Q: What is the target, and where does the binder sit?

A: It is an alpha-L-arabinofuranosidase B (ABFB) domain-containing protein from Actinomycetes, possibly just one domain of it. The site is a largely hydrophobic patch of strands bordered by loops.

Q: The target sequence is: MSPLRDSQFRIVPGLANSSGYVSFESVNYPGYYLRHYAYDGQLAANDGTATFAADATFKQVAGLADSSWVSFQSYNYPTRYLRHYDYLLRIDPISTATEKADATFRITS

The starting minibinder, 69 residues long, is: MRVLPPNYRIRNVKFAKVFKKDGVYYLETDKGVYKVPLKNDSQANIFYLYLWLLLSGEGVDDIEIDLSD

Computed backbone of the complex, before any changes:
Amino acid sequence: MSPLRDSQFRIVPGLANSSGYVSFESVNYPGYYLRHYAYDGQLAANDGTATFAADATFKQVAGLADSSWVSFQSYNYPTRYLRHYDYLLRIDPISTATEKADATFRITS
Amino acid sequence: MRVLPPNYRIRNVKFAKVFKKDGVYYLETDKGVYKVPLKNDSQANIFYLYLWLLLSGEGVDDIEIDLSD
């Protein structure tokens, strides 16, 4: 049984903007990406549309709770950030300390 | 298997895996196995990505997995 640190996803250049933006591609299902849909995260096949590309693109920024880590700002909803919520991922506006922590991830670029 | 309250945090997790048994999703960790109220495989895939984001950091020794709301 492999640890989850073995690559299940990879960070790739953003589908809508490759400069300073990223997308999350599934290793097991190439061509499938994290996108937001009605603010919820989902794993979905890239359909080649500009809307999909925008929904699947995030700006990597300094972590909202700790600048030594990272947060991911939505490309097309820039007041919202990727956060965990109820065991899942979504994009939300972030203001409270708890929300900042939920939106801060310990990854290396 | 333990069922944790909604606001529980699992600290110092070094690895985790989600598995499904009899229609119920479980989180297997180095700290124990926990029931997760996921509704379907699509939610499980997103939960995998969340865990991957938590656990892929360089030199991370003290990871909390937050199972609260």
């Amino acid at each position: 049984m492999s640890p989850l640190r073995d690559s299940q996803f990879r960070i790739v250049p953003g589908l809508a903007n490759s400069s300073g933006y990223v997308s999350f591609e599934s290793v097991n299902y190439p061509g499938y990406y994290l996108r937001h849909y009605a603010y919820d995260g989902q794993l979905a096949a890239n359909d080649g549309t500009a809307t999909f590309a925008a929904d699947a693109t995030f700006k990597q920024v300094a972590g909202l709770a700790d600048s030594s880590w990272v947060s991911f700002q939505s490309y097309n909803y820039p007041t919202r950030y990727l956060r965990h919520y109820d065991y899942l991922l979504r994009i939300d506006p972030i203001s409270t300390a708890t929300e900042k922590a939920d939106a801060t991830f310990r990854i290396t670029s | 298997m333990r069922v944790l309250p909604p606001n529980y945090r699992i600290r110092n997790v070094k690895f985790a895996k989600v598995f499904k048994k009899d229609g119920v999703y479980y989180l297997e960790t180095d700290k124990g196995v926990y029931k997760v109220p996921l509704k379907n495989d699509s939610q499980a895939n997103i939960f995998y990505l969340y865990l991957w984001l938590l656990l892929s950091g360089e030199g991370v020794d003290d990871i909390e997995i937050d199972l609260s709301d």

What is the evidence for each replacement's effect?

A: Structures and outcomes alike are computed predictions about the interface, not measurements. Each trial is compared with the current lead, initially the starting design.

Q: Does L53I+L67W reduce affinity for the target?

A: Yes, predicted affinity falls. Binder Leu53, on the first helix, rests against target Phe24, Phe105 and Ile107, while binder loop residue Leu67 touches target Tyr87 and hydrogen-bonds to it through the backbone. The variant cannot be placed reliably. Isoleucine's branching or tryptophan's bulk may spoil the fit.

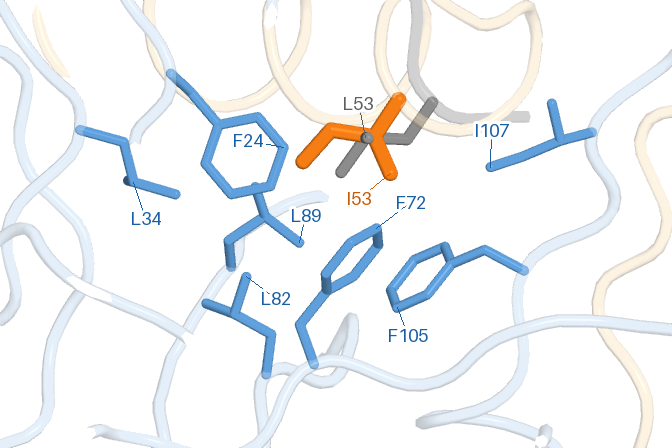
L53I near target Phe24, Phe105 and Ile107, with the old side chain gray, the new one orange and target residues blue. Throughout, dashed lines are the polar contacts of just the one model drawn; a bond that most other predictions lack is treated as absent in the text.

Q: Does Y50Q+L53Y outperform the current lead?

A: No, it is predicted to underperform. Binder Tyr50, on the same helix, lies against target His84 and Leu89. Glutamine removes that ring, while tyrosine at 53 brings bulk and a hydroxyl to a hydrophobic spot. Either could explain why no dependable binding arrangement emerges.

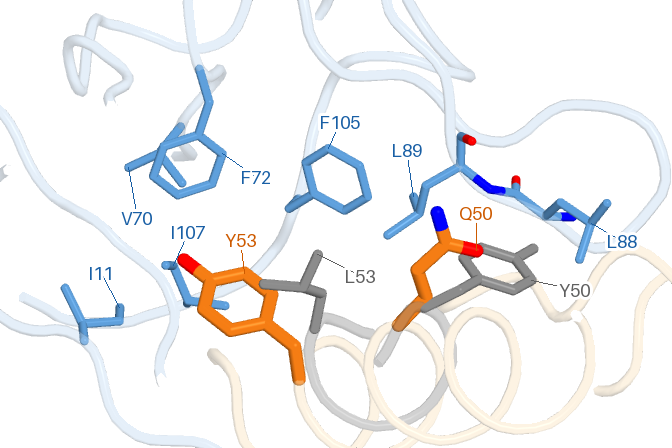
Y50Q+L53Y overlaid on the earlier pose, near target Phe72, Leu89, Phe105 and Ile107.

Q: Is A16L+L49K better, worse or a tie?

A: Worse, in the prediction. Binder Ala16, on a strand, has no lasting target contact, but helical Leu49 nestles among target Phe9, Phe24, Leu34 and Leu89. Burying lysine's charge there is the likelier problem, though the variant's placement is uncertain.

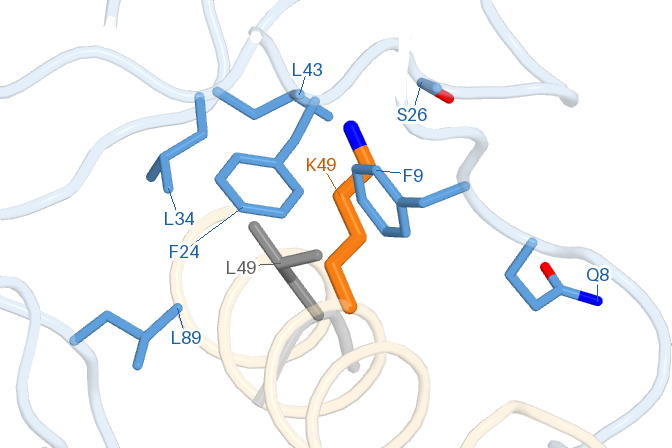
L49K overlaid on the earlier pose, among target Phe9, Phe24, Leu34 and Leu89.

Q: Does I46R+F47W weaken binding?

A: Yes, binding is expected to weaken. On the binder helix, Ile46 fits against target Gly41, Gln42, Leu43, Leu88 and Leu89, and Phe47 meets target Tyr87. The variant finds no convincing position. Arginine probably suits those leucines poorly, and tryptophan may crowd the tyrosine.

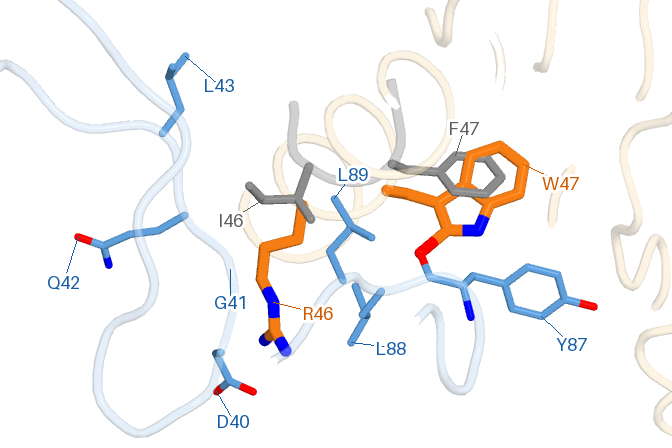
I46R+F47W beside target Leu43, Tyr87, Leu88 and Leu89.

Q: Is it fair to say I46W+L51E beats the current lead?

A: No, it is predicted to fall behind. Tryptophan may be too large for binder Ile46's niche, while glutamate adds charge where the helix's Leu51 only grazes target Leu4. The new contacts are uncertain, and the two effects cannot be separated.

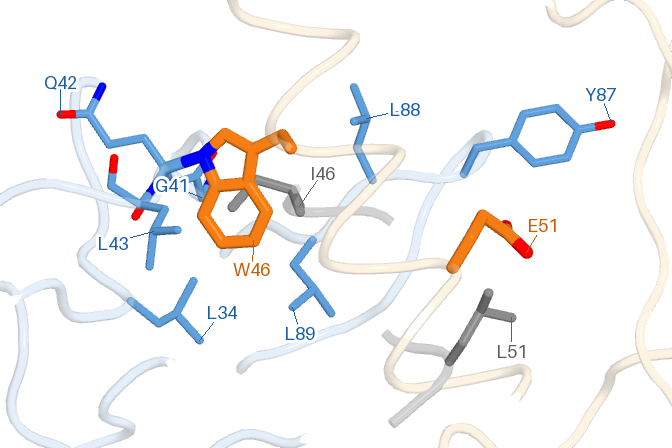
I46W+L51E with target Gly41, Gln42, Leu43 and Leu89.

Q: How would you tag Y50F+G57S: better, worse or tie?

A: Worse, as modelled, with no trustworthy pose. Binder position 50 keeps the ring that meets target His84 and Leu89 in the current lead, but loses its hydroxyl. Binder Gly57 shares a backbone hydrogen bond with target Arg106, and serine might disturb that geometry.

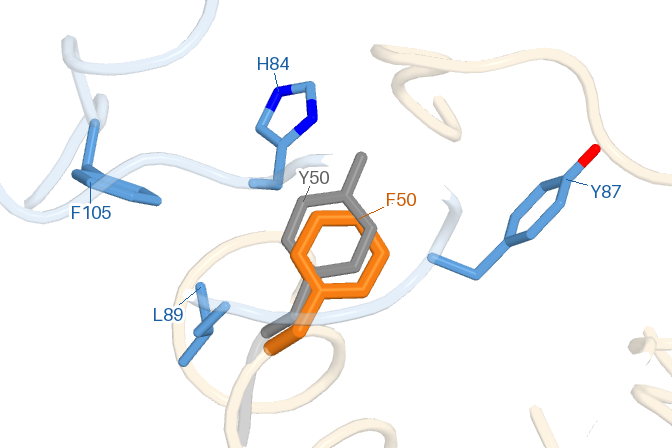
Y50F near target His84, Tyr87, Leu89 and Phe105.

Q: Does L49A+W52N lower affinity?

A: Yes, computed affinity drops. The binder helix's Trp52 covers target Phe9, Arg10 and Ile11, adjoining the cluster that binder Leu49 fills. Both replacements remove hydrophobic surface, which plausibly explains why the variant has no clear seat on the target.

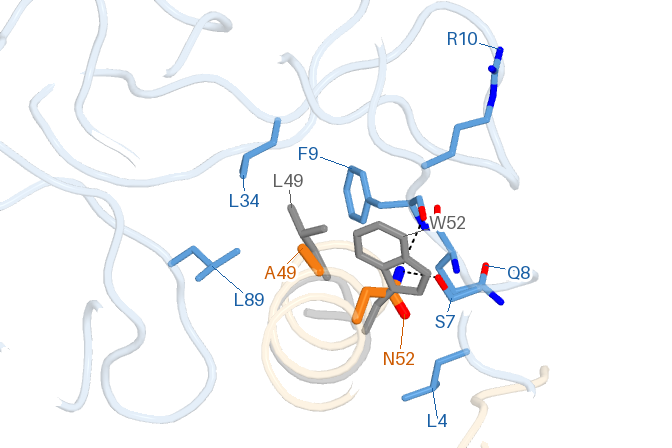
L49A+W52N near target Phe9, Arg10, Leu34 and Leu89.

Q: Does K31N+F47L improve on the current lead?

A: No, it is predicted to do worse, and its placement is unresolved. Binder Lys31 lies in a loop without a persistent target contact. Suspicion therefore falls more on losing binder Phe47, whose ring may suit target Tyr87 better than leucine does.

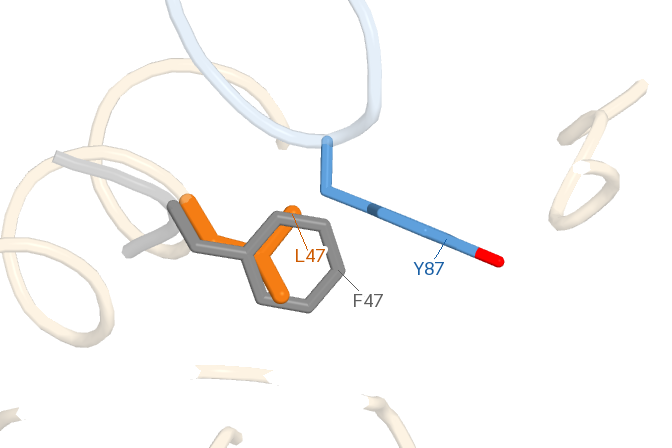
F47L beside target Tyr87.

Q: Better, worse or level for I46M+L53Y?

A: Worse, by prediction, with no reliable new contacts to inspect. Flexible methionine may fill binder Ile46's niche beside target Leu43 less snugly. Tyrosine again replaces binder Leu53 in a losing variant, suggesting a poor match to the target's phenylalanines, but neither trial isolates it.

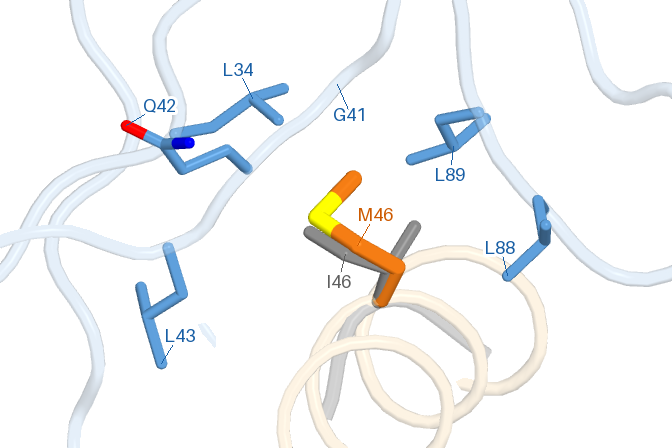
I46M among target Gln42, Leu43, Leu88 and Leu89.

Q: Does S42D+Q43E reduce affinity?

A: No, predicted affinity rises greatly, and this becomes the current lead. Both positions sit early in the binder helix. Neither serine nor aspartate at 42 holds a target contact, and Glu43 leans on target Leu88 as glutamine does, so local contacts don't explain the gain. Acidic side chains may stabilize the helix's beginning.

The pose also shifts. Binder Leu4 now touches target Tyr87 and makes a backbone hydrogen bond to it, and binder Pro6 meets target Asp86. Binder Leu55 leaves target Leu4, and binder Asp62 loses its backbone bond to target Arg106.

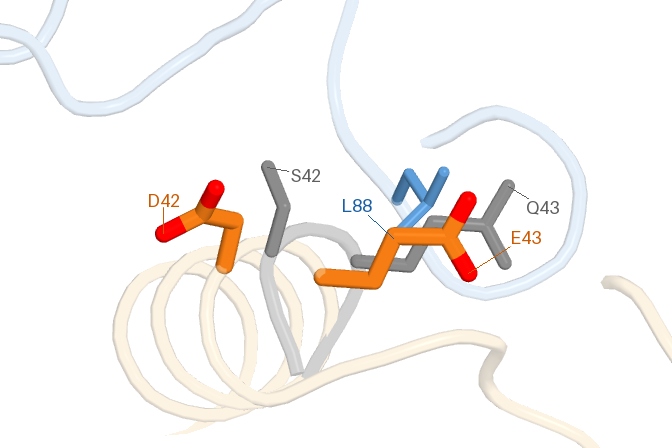
S42D+Q43E with target Leu88.

Q: Does adding N7G+L49R outperform this new lead?

A: No, it is predicted to do far worse, without a credible pose. Binder loop residue Asn7 hydrogen-bonds to the backbone of target Asp86 through both its backbone and its side chain. Glycine removes that side chain, while arginine at 49, like lysine, probably pays for bringing charge to target Phe9, Leu34 and Leu89.

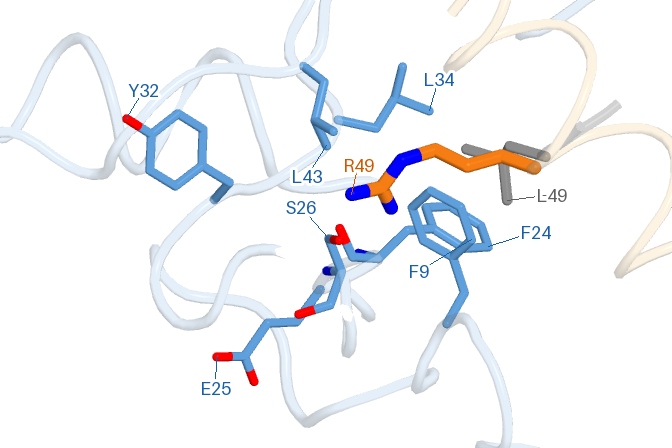
L49R overlaid on the earlier pose, near target Phe9, Phe24 and Leu34.

Q: Which label fits F47L+W52F: better, worse or tie?

A: Worse, by a large predicted margin. In the current lead, binder Phe47 meets target Tyr87, while binder Trp52 contacts target Arg5, Phe9 and Ile11 and hydrogen-bonds to that arginine's backbone. Phenylalanine's side chain cannot donate that bond, and both replacements are smaller. These are plausible causes, though the variant's position remains unclear.

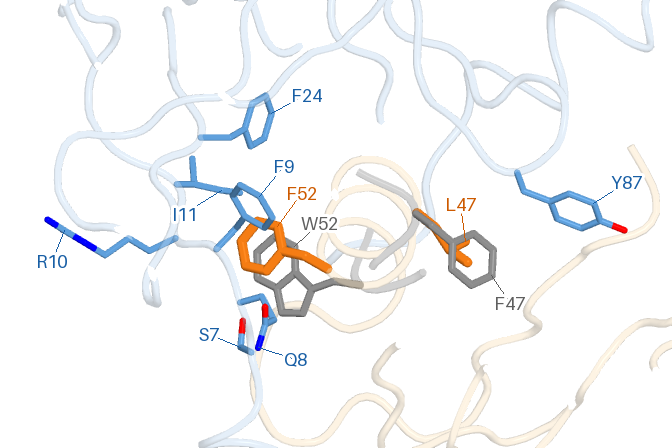
F47L+W52F near target Phe9, Arg10, Ile11 and Tyr87.

Q: Does N7W+P37I cost affinity?

A: Yes, modelled affinity falls sharply. Binder Trp7 loses asparagine's bonds to target Asp86 and finds no stable partner. In another binder loop, Ile37 only brushes target Tyr87, where proline rests against it. Hydrogen bonds from binder Arg9 and Tyr50 to target Ala101 and His84, respectively, also disappear. Binder Leu38 gains contact with target Tyr87, and binder Trp52 bonds to target Ser7, apparently without compensating.

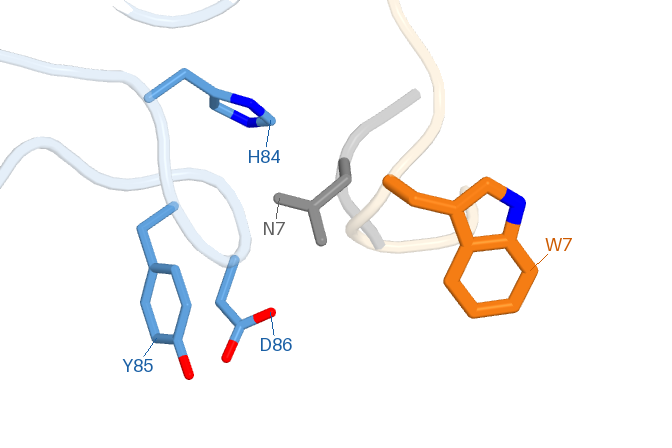
N7W beside target His84, Tyr85 and Asp86.

Q: Would you say P6R+N7I surpasses the current lead?

A: No, it trails far behind in the prediction and cannot be positioned with confidence. Binder Pro6 sits against target Asp86 and Tyr87. Arginine may loosen this binder loop, and isoleucine at 7 cannot reproduce asparagine's side-chain hydrogen bond.

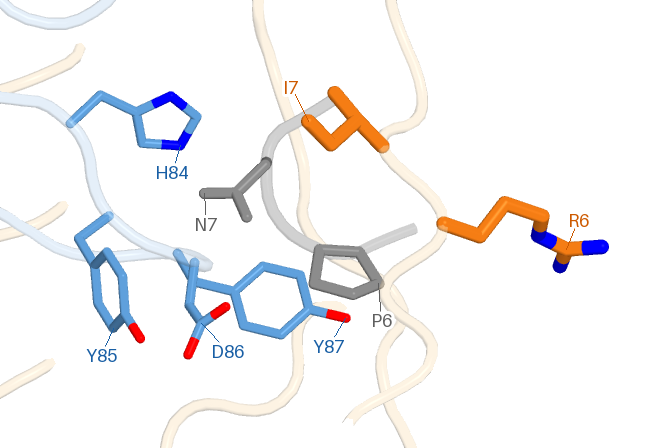
P6R+N7I overlaid on the earlier pose, beside target Tyr85, Asp86 and Tyr87.

Q: Is L49I+L54A better, worse or even?

A: Better, as computed, so both replacements join the current lead. Binder Ile49 keeps leucine's contacts with target Phe9, Leu34 and Leu89. Further along the helix, Leu54 only skims target Phe105, and alanine skims both it and target Arg106. The hydrogen bonds from binder Arg9 to target Ala101 and binder Tyr50 to target His84 are lost. The contacts don't explain the gain, though a subtly better hydrophobic fit is possible.

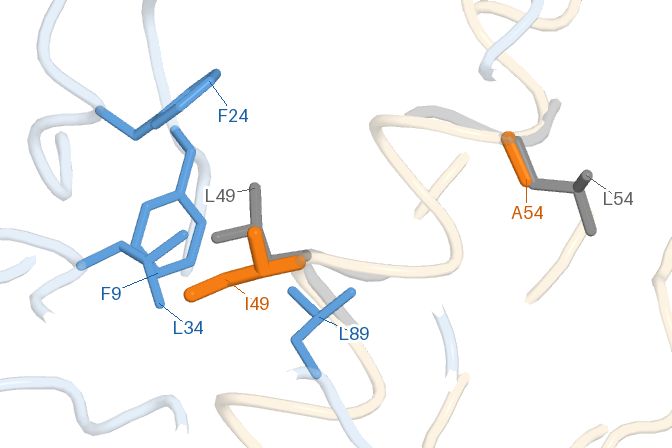
L49I+L54A with target Phe9, Phe24, Leu34 and Leu89.

Q: Does L53W+D66E weaken binding?

A: Yes, predicted binding is much weaker. Binder Trp53 keeps leucine's contacts with target Phe24, Phe72 and Phe105 and also reaches target Leu34, Leu82, Leu89 and Ile107. Binder Tyr8 gains target Tyr87, but binder Trp52 loses target Ile11. Binder strand position 66 has no consistent contact either way. Tryptophan may overfill the pocket, touching more while fitting less well.

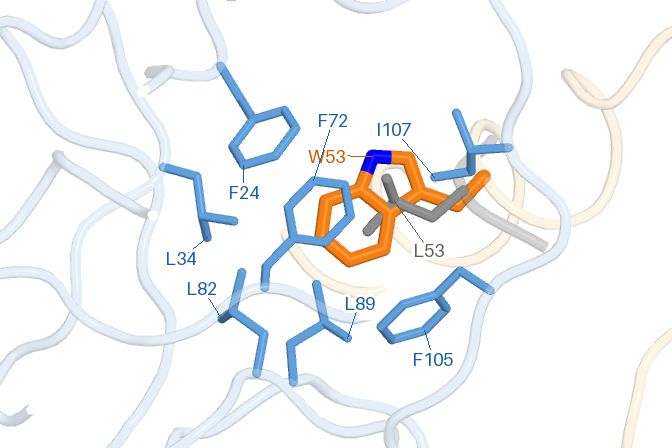
L53W among target Phe24, Phe72, Leu82, Phe105 and Ile107.

Q: Which design ranks best overall?

A: The one carrying S42D+Q43E+L49I+L54A, which is predicted to be far better than the start and has a confidently modelled interface.

Its sequence is: MRVLPPNYRIRNVKFAKVFKKDGVYYLETDKGVYKVPLKNDDEANIFYIYLWLALSGEGVDDIEIDLSD

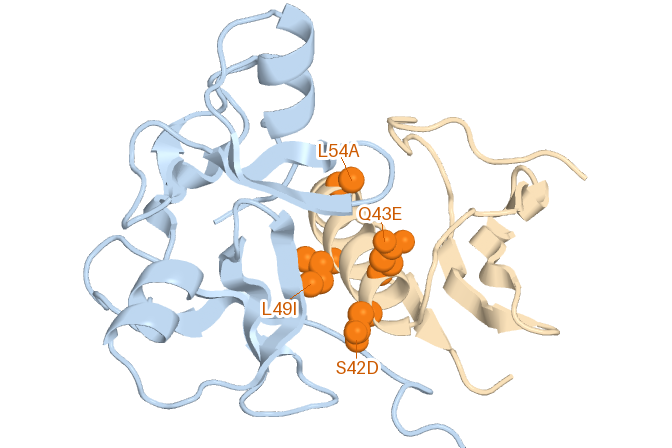
The whole final complex, with the target pale blue, the binder pale orange and side chains that differ from the start as orange spheres.

Q: What does this target want from a binder?

A: The predictions favor a helix with closely fitted hydrophobic side chains. That means medium aliphatic residues at binder positions 46, 49 and 53 for the target's leucines and phenylalanines, tryptophan at 52 over target Phe9, and tyrosine at 50 beside target His84. They also favor the acidic pair at binder 42 and 43, and Ile49 together with Ala54.

Around that core, binder Leu4, Pro6, Val36, Pro37, Leu38 and Phe47 gather about target Tyr87. Binder Asn7 and Gly57 hydrogen-bond to the backbones of target Asp86 and Arg106, respectively. Binder Arg9 and Glu58 form salt bridges with target Asp102 and Arg106, though no trial replaces either.

Because the replacements come in pairs, single-position lessons remain inferences. Still, the predictions argue against positive charge at binder 46 or 49, large rings at 46 or 53, smaller side chains at 47 or 52, and giving up asparagine at 7.